Student: The target is general stress protein CsbD from Alphaproteobacteria: MMNWTDLTKDWSAACERAKRRFPNLRDKDMMRVLKDRKGFEAYLAERHQLTMNEAHEEVEDFLFTEGLNREFSSAALSK

The starting antibody Fv, numbered sequentially along each chain, is: VH: EVQLQESGTELVKPGASVKISCKASGYTSTIGRFHWVKQRPEQGLEWIGYINTNTGRTKYNEKFKVKATLTADQSSSTAYMQLNSLTSEDSAVYFCKRGPLSPQGPEYWGQGTTLTVSS VL: DIELTQSPSSLSASLGGKVTITCKASQDVQKLLGWYQHKPGKGPRLLIHYTSKLQPGIPSRFRGSGSGRDYSFSISNLEGGDIATYYCLQSYDQYTFGGGTKLEIK

Co-folded model of the target and the binder:
Amino acid sequence: MMNWTDLTKDWSAACERAKRRFPNLRDKDMMRVLKDRKGFEAYLAERHQLTMNEAHEEVEDFLFTEGLNREFSSAALSK
Amino acid sequence: EVQLQESGTELVKPGASVKISCKASGYTSTIGRFHWVKQRPEQGLEWIGYINTNTGRTKYNEKFKVKATLTADQSSSTAYMQLNSLTSEDSAVYFCKRGPLSPQGPEYWGQGTTLTVSS
Amino acid sequence: DIELTQSPSSLSASLGGKVTITCKASQDVQKLLGWYQHKPGKGPRLLIHYTSKLQPGIPSRFRGSGSGRDYSFSISNLEGGDIATYYCLQSYDQYTFGGGTKLEIK
């Protein structure tokens, strides 16, 4: 499964999907908040009026769907 | 316009169960969490738990983990709370709540369901 | 469980005045603390989230501040419509409400 390091190493690949899912993300904050997962979860909680538990669930779900998206796209490109 | 409509006031006997509903209307989003809150005049507000209507995932306040069961029907945009083994301590107003649907929007509350447990 | 100690439990104040309510958490809640207004017969109304961020349509005479474990909430230029019970709420670990503060206006 995709982990936080995998996601953030190629943020440009996920950025637009992340902004659609989390419309209150601000580009100017990304360098700071992407440094670690818990910091990003707290940022989501602040920006989207979530509890930390809810923000954690949102990140888990996003990592899952991003893992599937990158796995599918990678398979298509290798053909 | 978003509205949360709760089921009507309930008068029930001790030991029974009740199922309270919270129907959302006026939006099409399937992503969100419905929270339930208990209000008693002398006890204030207590958070019961939430359900994510998109995934079915729940989180409970430990005080209510045995008392309450949260479910949802995504197709009708309705969240449910079942309260079991009712006692007079369960007499309260129960609110459902939904968080904001847009970046700077409000959160949404139901009108409250008054539950009276009497012998 | 994170406990919130809200003070005072009740207040009486004059129209046009100012009141301040405090909320102390049993541990650092990292500014994930909000303030609710609750009037009888109505659902609670969120006024402030994340310590100081006003909800849409809430006038700036409502203010919040704080950090760590120590938070406060104030209402300036009190109006009759401010008669309510006010609750702090932490969202750092689940949801916990403070004990509430009943506001009366003379």

Tutor: Every structure and binding effect here is computed, not measured.

Student: Does VH Y50D + VL Y50L + VL D93Q compromise predicted binding relative to the starting design?

Tutor: Yes, it compromises it. VH Y50 lies against target E54 and E57 and hydrogen-bonds to E57, while VL Y50 rests on target E46. The variant has no reliable pose, but aspartate facing glutamates plausibly brings repulsion. The starting design remains the incumbent.

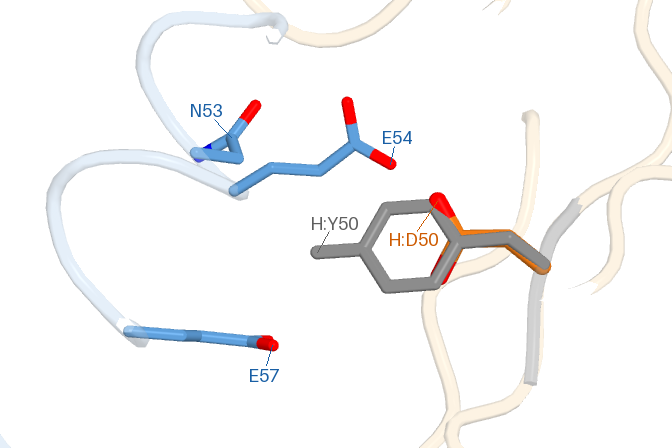
VH Y50D near target N53, E54 and E57, laid onto the earlier pose, with the old side chain gray, the new one orange and target residues blue. Here and below, any dashes link polar atoms that lie close in one sampled model; the discussion ignores those that don't recur across predictions.

Student: What does VH Y50R + VH K59R do to predicted affinity?

Tutor: It reduces it sharply, and the placement becomes uncertain. VH K59 only grazes target N53 in the incumbent. Arginine at VH 50 might seem suited to the glutamates, but like aspartate it gives up the aromatic ring, which may matter more than charge.

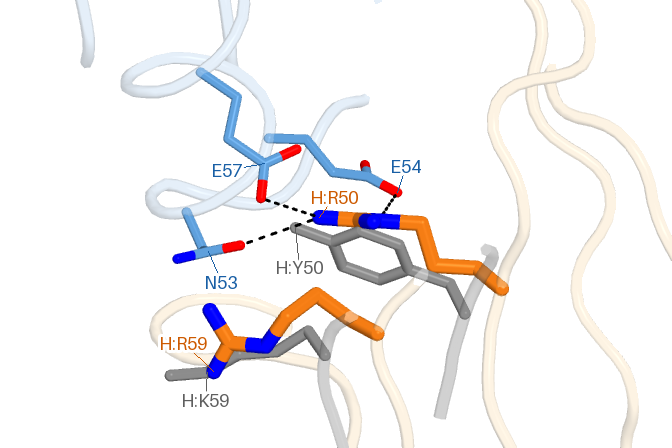
VH Y50R + VH K59R with target N53, E54 and E57.

Student: With VH R57P + VL Q55R + VL Y95R, would the modelled complex be more or less stable?

Tutor: Much less stable. The incumbent's VH R57 forms salt bridges with target E57 and D61, VL Q55 hydrogen-bonds to target Q49, and VL Y95 leans on target T51. Proline cannot replace those bridges, though without a dependable pose the blame stays shared.

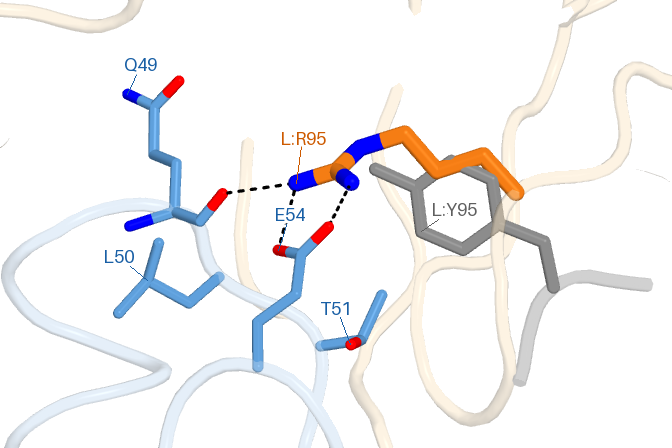
VL Y95R with target Q49, L50, T51 and E54.

Student: Is the VH I31F + VL K53E variant predicted to bind less well than the incumbent?

Tutor: No, it is predicted to bind better, and becomes the incumbent. Neither residue at VH 31 touches the target steadily. VL 53 trades a salt bridge with target E46 for a like-charge neighbor, but sheds a positive charge near target R47. These contacts hardly explain the gain. Elsewhere, VH Y50 now meets target N53, and the VH G105 backbone hydrogen-bonds to target Q49.

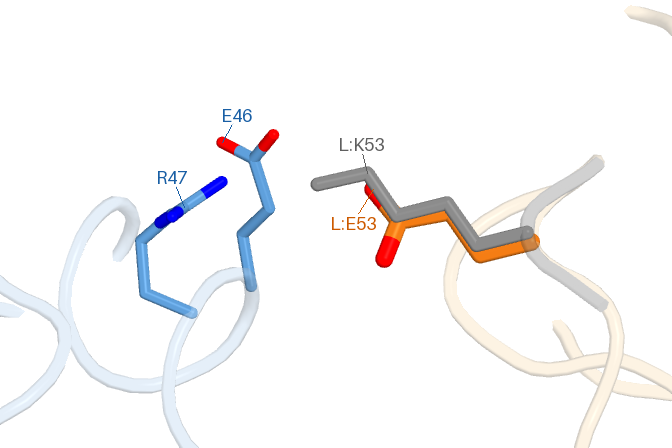
VL K53E with target E46 and R47.

Student: Does VH R33K + VL L32Q + VL Q55V weaken the predicted hold on the target?

Tutor: Yes, greatly, leaving no trustworthy pose. VH R33 pairs with target E57 and E58, and lysine keeps its charge with less reach. Glutamine puts a polar group where VL L32 covers target A45 and M52, and valine cannot make VL Q55's hydrogen bond. Any of these could contribute.

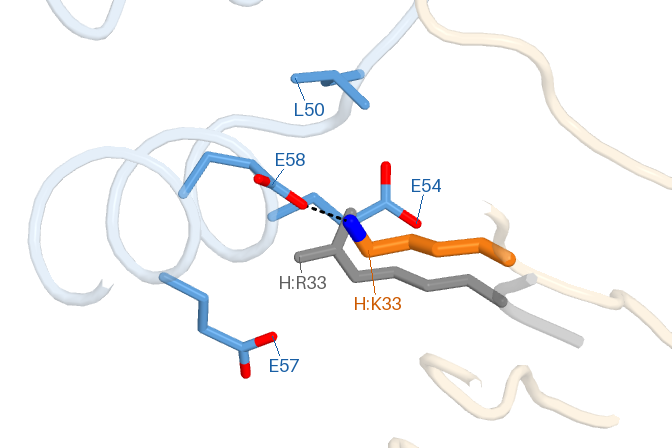
VH R33K with target L50, E54, E57 and E58.

Student: Should VH G105R + VL Y50F + VL E53K be considered a predicted downgrade?

Tutor: Yes, a large one. VL F50 still rests on target E46, and VL K53 restores the salt bridge there, along with the like charge near target R47. However, VH R105 has no lasting contact, and the backbone hydrogen bonds from VH 103 and 105 to target Q49 disappear. Disturbing CDR-H3 may outweigh the recovered bridge.

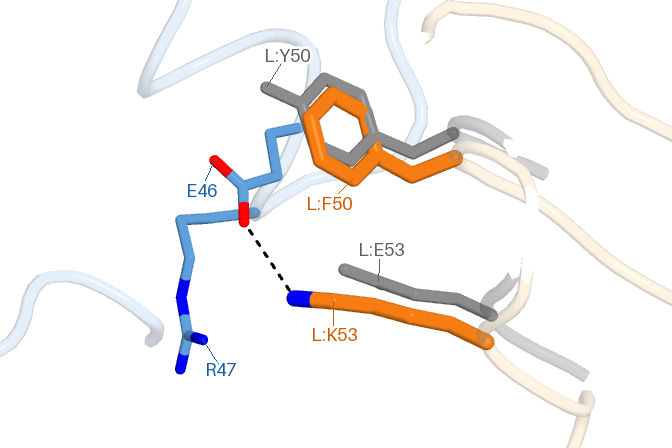
VL E53K + VL Y50F with target E46 and R47.

Student: Does VH R57N + VH S102G compromise predicted binding?

Tutor: Yes, severely, and the binder has no clear placement. VH S102 only brushes target Q49, whereas VH R57 lies along target E57 and pairs with D61. The short, neutral asparagine is therefore the likelier cause, although it is not tested alone.

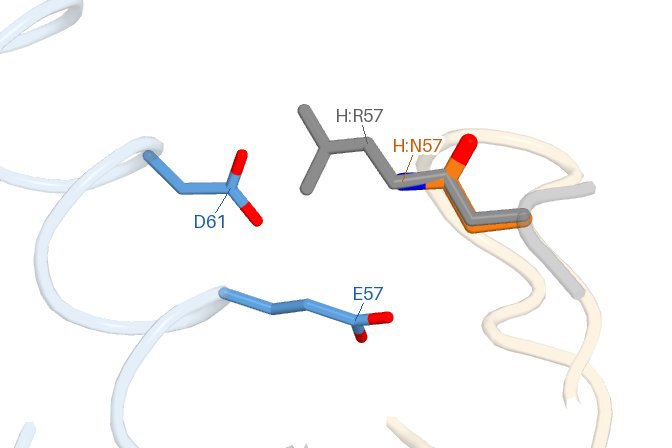
VH R57N with target E57 and D61.

Student: What happens to predicted affinity with VH R33I + VL Y50L + VL S91I?

Tutor: It falls steeply, with no reliable pose to inspect. Isoleucine offers the target's glutamates no polar partner at VH 33, and leucine removes the ring beside target E46. VL S91 sits against target T51 and bonds backbone to backbone with M52, where a branched side chain might fit poorly.

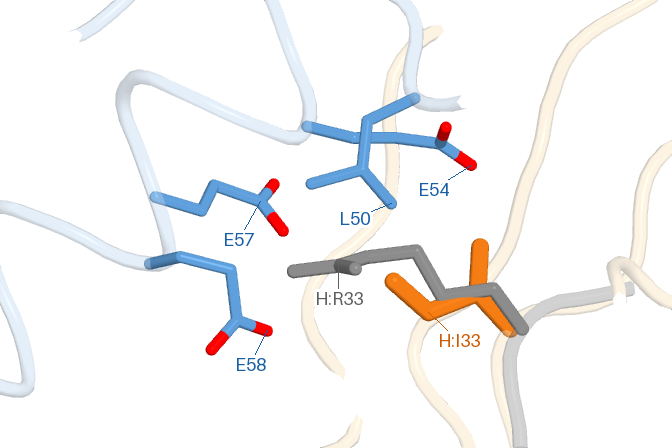
VH R33I laid onto the earlier pose, with target L50, E54, E57 and E58.

Student: Would VH R33H + VL L32S make the modelled complex more or less stable?

Tutor: Far less stable, and its geometry is uncertain. Histidine is shorter than arginine and mostly neutral, so the salt bridges to target E57 and E58 probably go. Serine also offers little nonpolar surface to target A45 and M52.

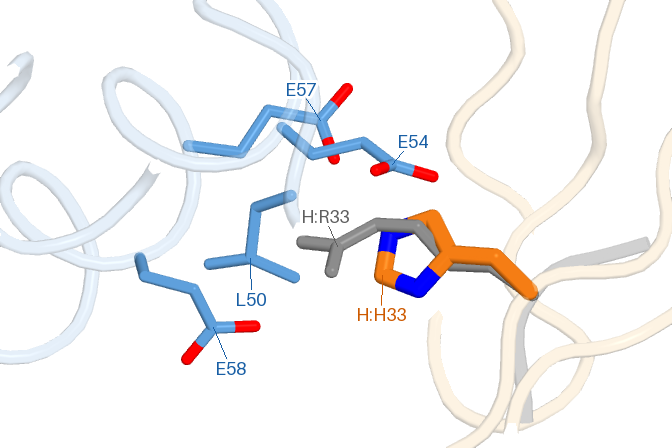
VH R33H laid onto the earlier pose, with target L50, E54, E57 and E58.

Student: Is VH N52P + VH P100D + VH S102F expected to bind less well than the incumbent?

Tutor: Yes, much less well by prediction. VH 52 stays marginal to target E57, and VH F102 merely skims target R20 and P23. VH D100 loses proline's contact with target Q49, while VH P103 leaves target N24 and H48. VH L101 gains contact with target H48 and E58, so the loop seems to rearrange unprofitably.

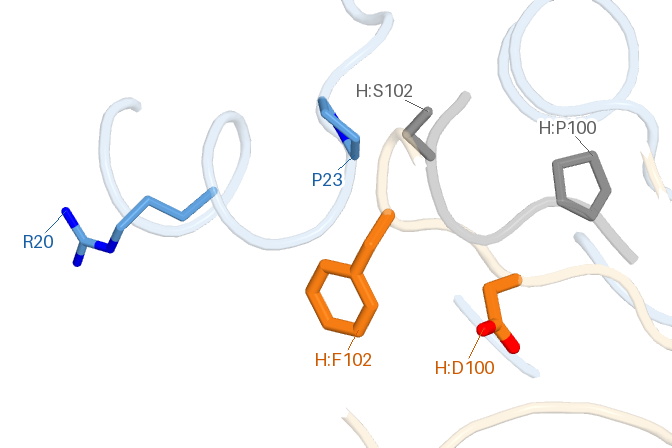
VH S102F + VH P100D near target R20 and P23, with the old binder laid onto the new pose.

Student: Does VH K59S + VH P103V loosen the predicted hold?

Tutor: Yes, considerably. VH P103 nestles against target P23, N24 and H48, its backbone bonding to Q49, while valine makes no steady contact. VH S59 scarcely reaches target N53, which the lysine lies against. Backbone bonds from VH G105 and VL Q94 also go. Proline's rigidity may help shape the loop.

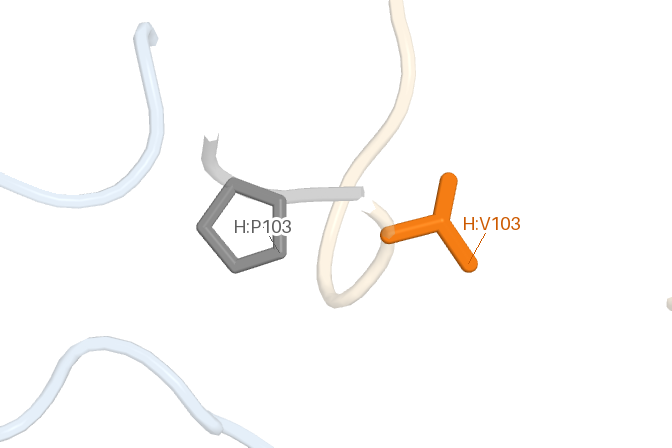
VH P103V, with the old binder laid onto the new pose and no target residue close enough to draw.

Student: Is VH F31I + VH G105E a predicted downgrade from the incumbent?

Tutor: Yes, a downgrade. VH I31 actually gains contact with target F22 and H48, but VH E105 loses the backbone bond to target Q49, and VH P103 slips off target P23 and H48. As with arginine, a side chain at VH 105 may unsettle the loop.

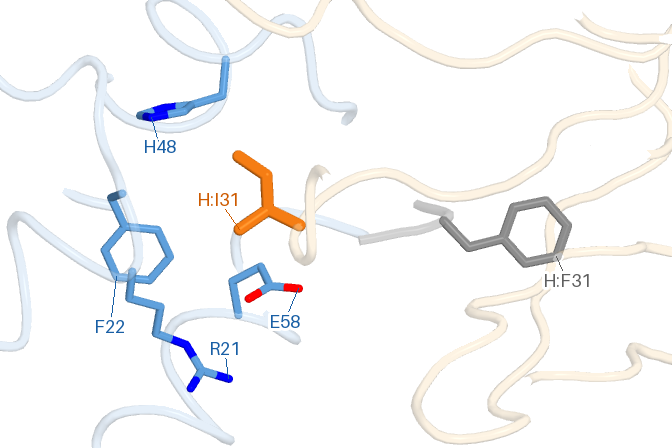
VH F31I near target R21, F22, H48 and E58, with the old binder laid onto the new pose.

Student: Does VH P103F + VH G105V + VL Y95K compromise predicted binding?

Tutor: Yes, heavily. VL K95 keeps the contact with target T51, but VH F103 only grazes target N24 and VH V105 has no steady partner. The backbone bonds to target Q49 are lost again, as are contacts with target N53. This suggests that loop shape counts for more than hydrophobic bulk.

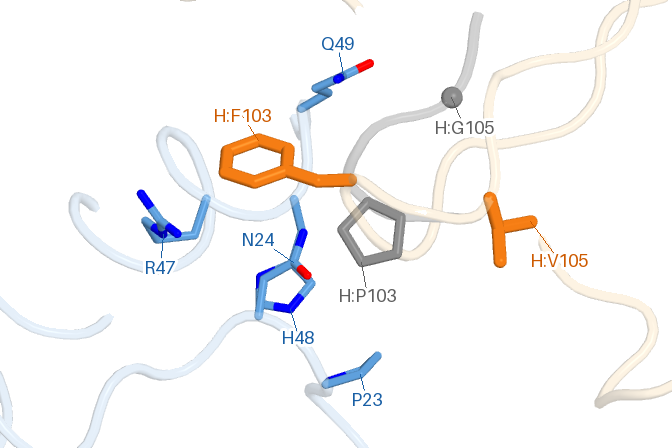
VH P103F + VH G105V with target P23, N24, R47, H48 and Q49.

Student: How does VH N52I + VH R57Y affect predicted affinity?

Tutor: It lowers it greatly, and no convincing pose emerges. VH N52 is peripheral to target E57, but tyrosine cannot reproduce VH R57's salt bridge with target D61. Together with the proline and asparagine variants, this points to a preference for positive charge there.

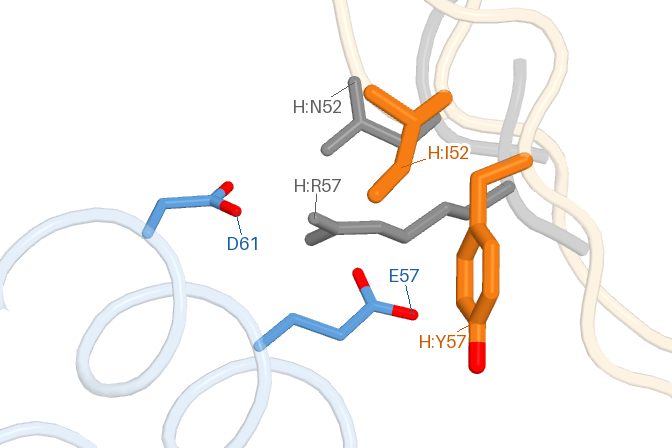
VH R57Y + VH N52I laid onto the earlier pose, with target E57 and D61.

Student: With VL L32V + VL H49T, is the modelled complex more or less stable?

Tutor: Much less stable, with the pose unresolved. Both side chains become shorter and branch near the backbone. Valine may fall short of target A45 and M52, and threonine may miss target Q49, which the framework histidine lies against.

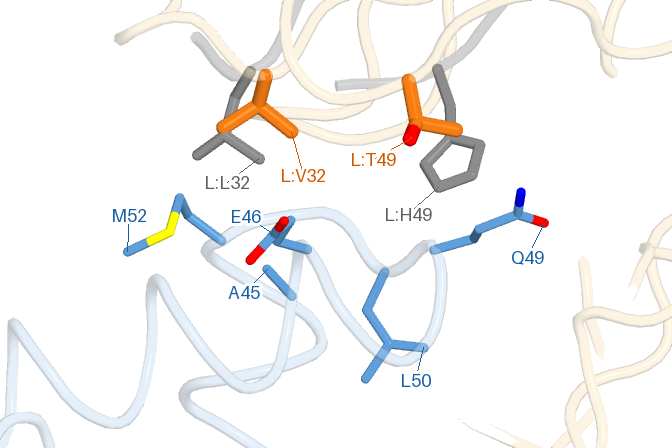
VL L32V + VL H49T with target A45, E46, Q49, L50 and M52.

Student: Is VH S102G + VL S91H predicted to bind less well than the incumbent?

Tutor: No, it is predicted to bind better, and takes over as incumbent. The pose shifts. VH G102 gains a backbone hydrogen bond to target N24. VL H91 exchanges serine's contacts with target T51 and M52 for a place against Q49 and a hydrogen bond to the L50 backbone. VL Y92 now bonds to the target M52 backbone, and VL E53 pairs with target R47, though VH H35 loses its bond to target E54.

Glycine at VH 102 also appears in the earlier, poorer variant with VH R57N, so its partners evidently matter.

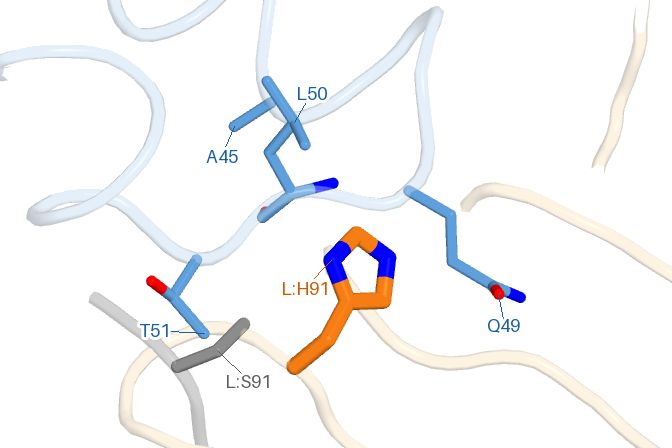
VL S91H with target A45, Q49, L50 and T51.

Student: Does VH R33Y + VH L101M + VL D93I weaken the predicted hold?

Tutor: No, the predicted hold becomes firmer, and this is the new incumbent. In the shifted pose, VH R33 touches target L50 and pairs with E54 and E58. Tyrosine lies against target L50 and E58 and hydrogen-bonds to E58. VH K59 picks up a salt bridge with target E54 as VL Y95 lets go of it. VH 101 and VL 93 remain peripheral, so tyrosine is the plausible, though unisolated, contributor. It combines a long ring with a polar tip, which lysine, isoleucine and histidine do not offer in the earlier pose.

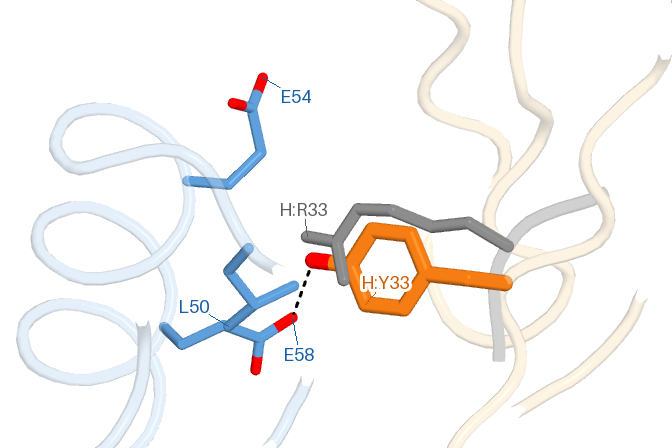
VH R33Y with target L50, E54 and E58.

Student: Which design is best overall?

Tutor: That one, with a confidently modelled interface and far better predicted binding than the start. It carries VH I31F + R33Y + L101M + S102G and VL K53E + S91H + D93I: VH: EVQLQESGTELVKPGASVKISCKASGYTSTFGYFHWVKQRPEQGLEWIGYINTNTGRTKYNEKFKVKATLTADQSSSTAYMQLNSLTSEDSAVYFCKRGPMGPQGPEYWGQGTTLTVSS VL: DIELTQSPSSLSASLGGKVTITCKASQDVQKLLGWYQHKPGKGPRLLIHYTSELQPGIPSRFRGSGSGRDYSFSISNLEGGDIATYYCLQHYIQYTFGGGTKLEIK

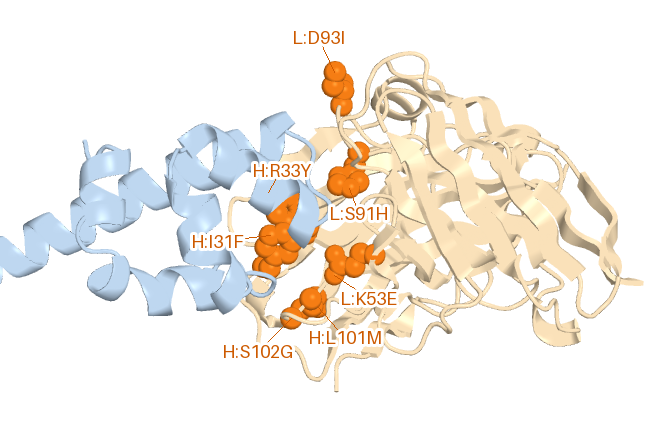
The final complex, with the target pale blue, the binder pale orange and side chains that differ from the start as orange spheres.

Student: What does this target want from a binder?

Tutor: The predictions favor enclosing the target's H48 to M52 stretch with rings and hydrogen bonds. VH F31, Y33 and P100 and VL H91, Y92 and Y95 supply the packing, while VH K97 and VL Y36 bond to target Q49. VL L32 provides nonpolar cover for target A45 and M52, and VL Y50 a ring for E46.

For the target's acidic E54, E57 and E58, they favor tyrosines at VH 33 and 50 beside positive residues at VH 57 and 59. Target R26 and R47 pair with glutamate at VL 53, and target N24 takes backbone bonds from VH P100 and G102.

They disfavor replacing VH Y50 with a charged residue, neutralizing VH R57, making VL L32 shorter or polar, and replacing VH P100, P103 or G105. Since substitutions always come in groups, each of these preferences is an inference.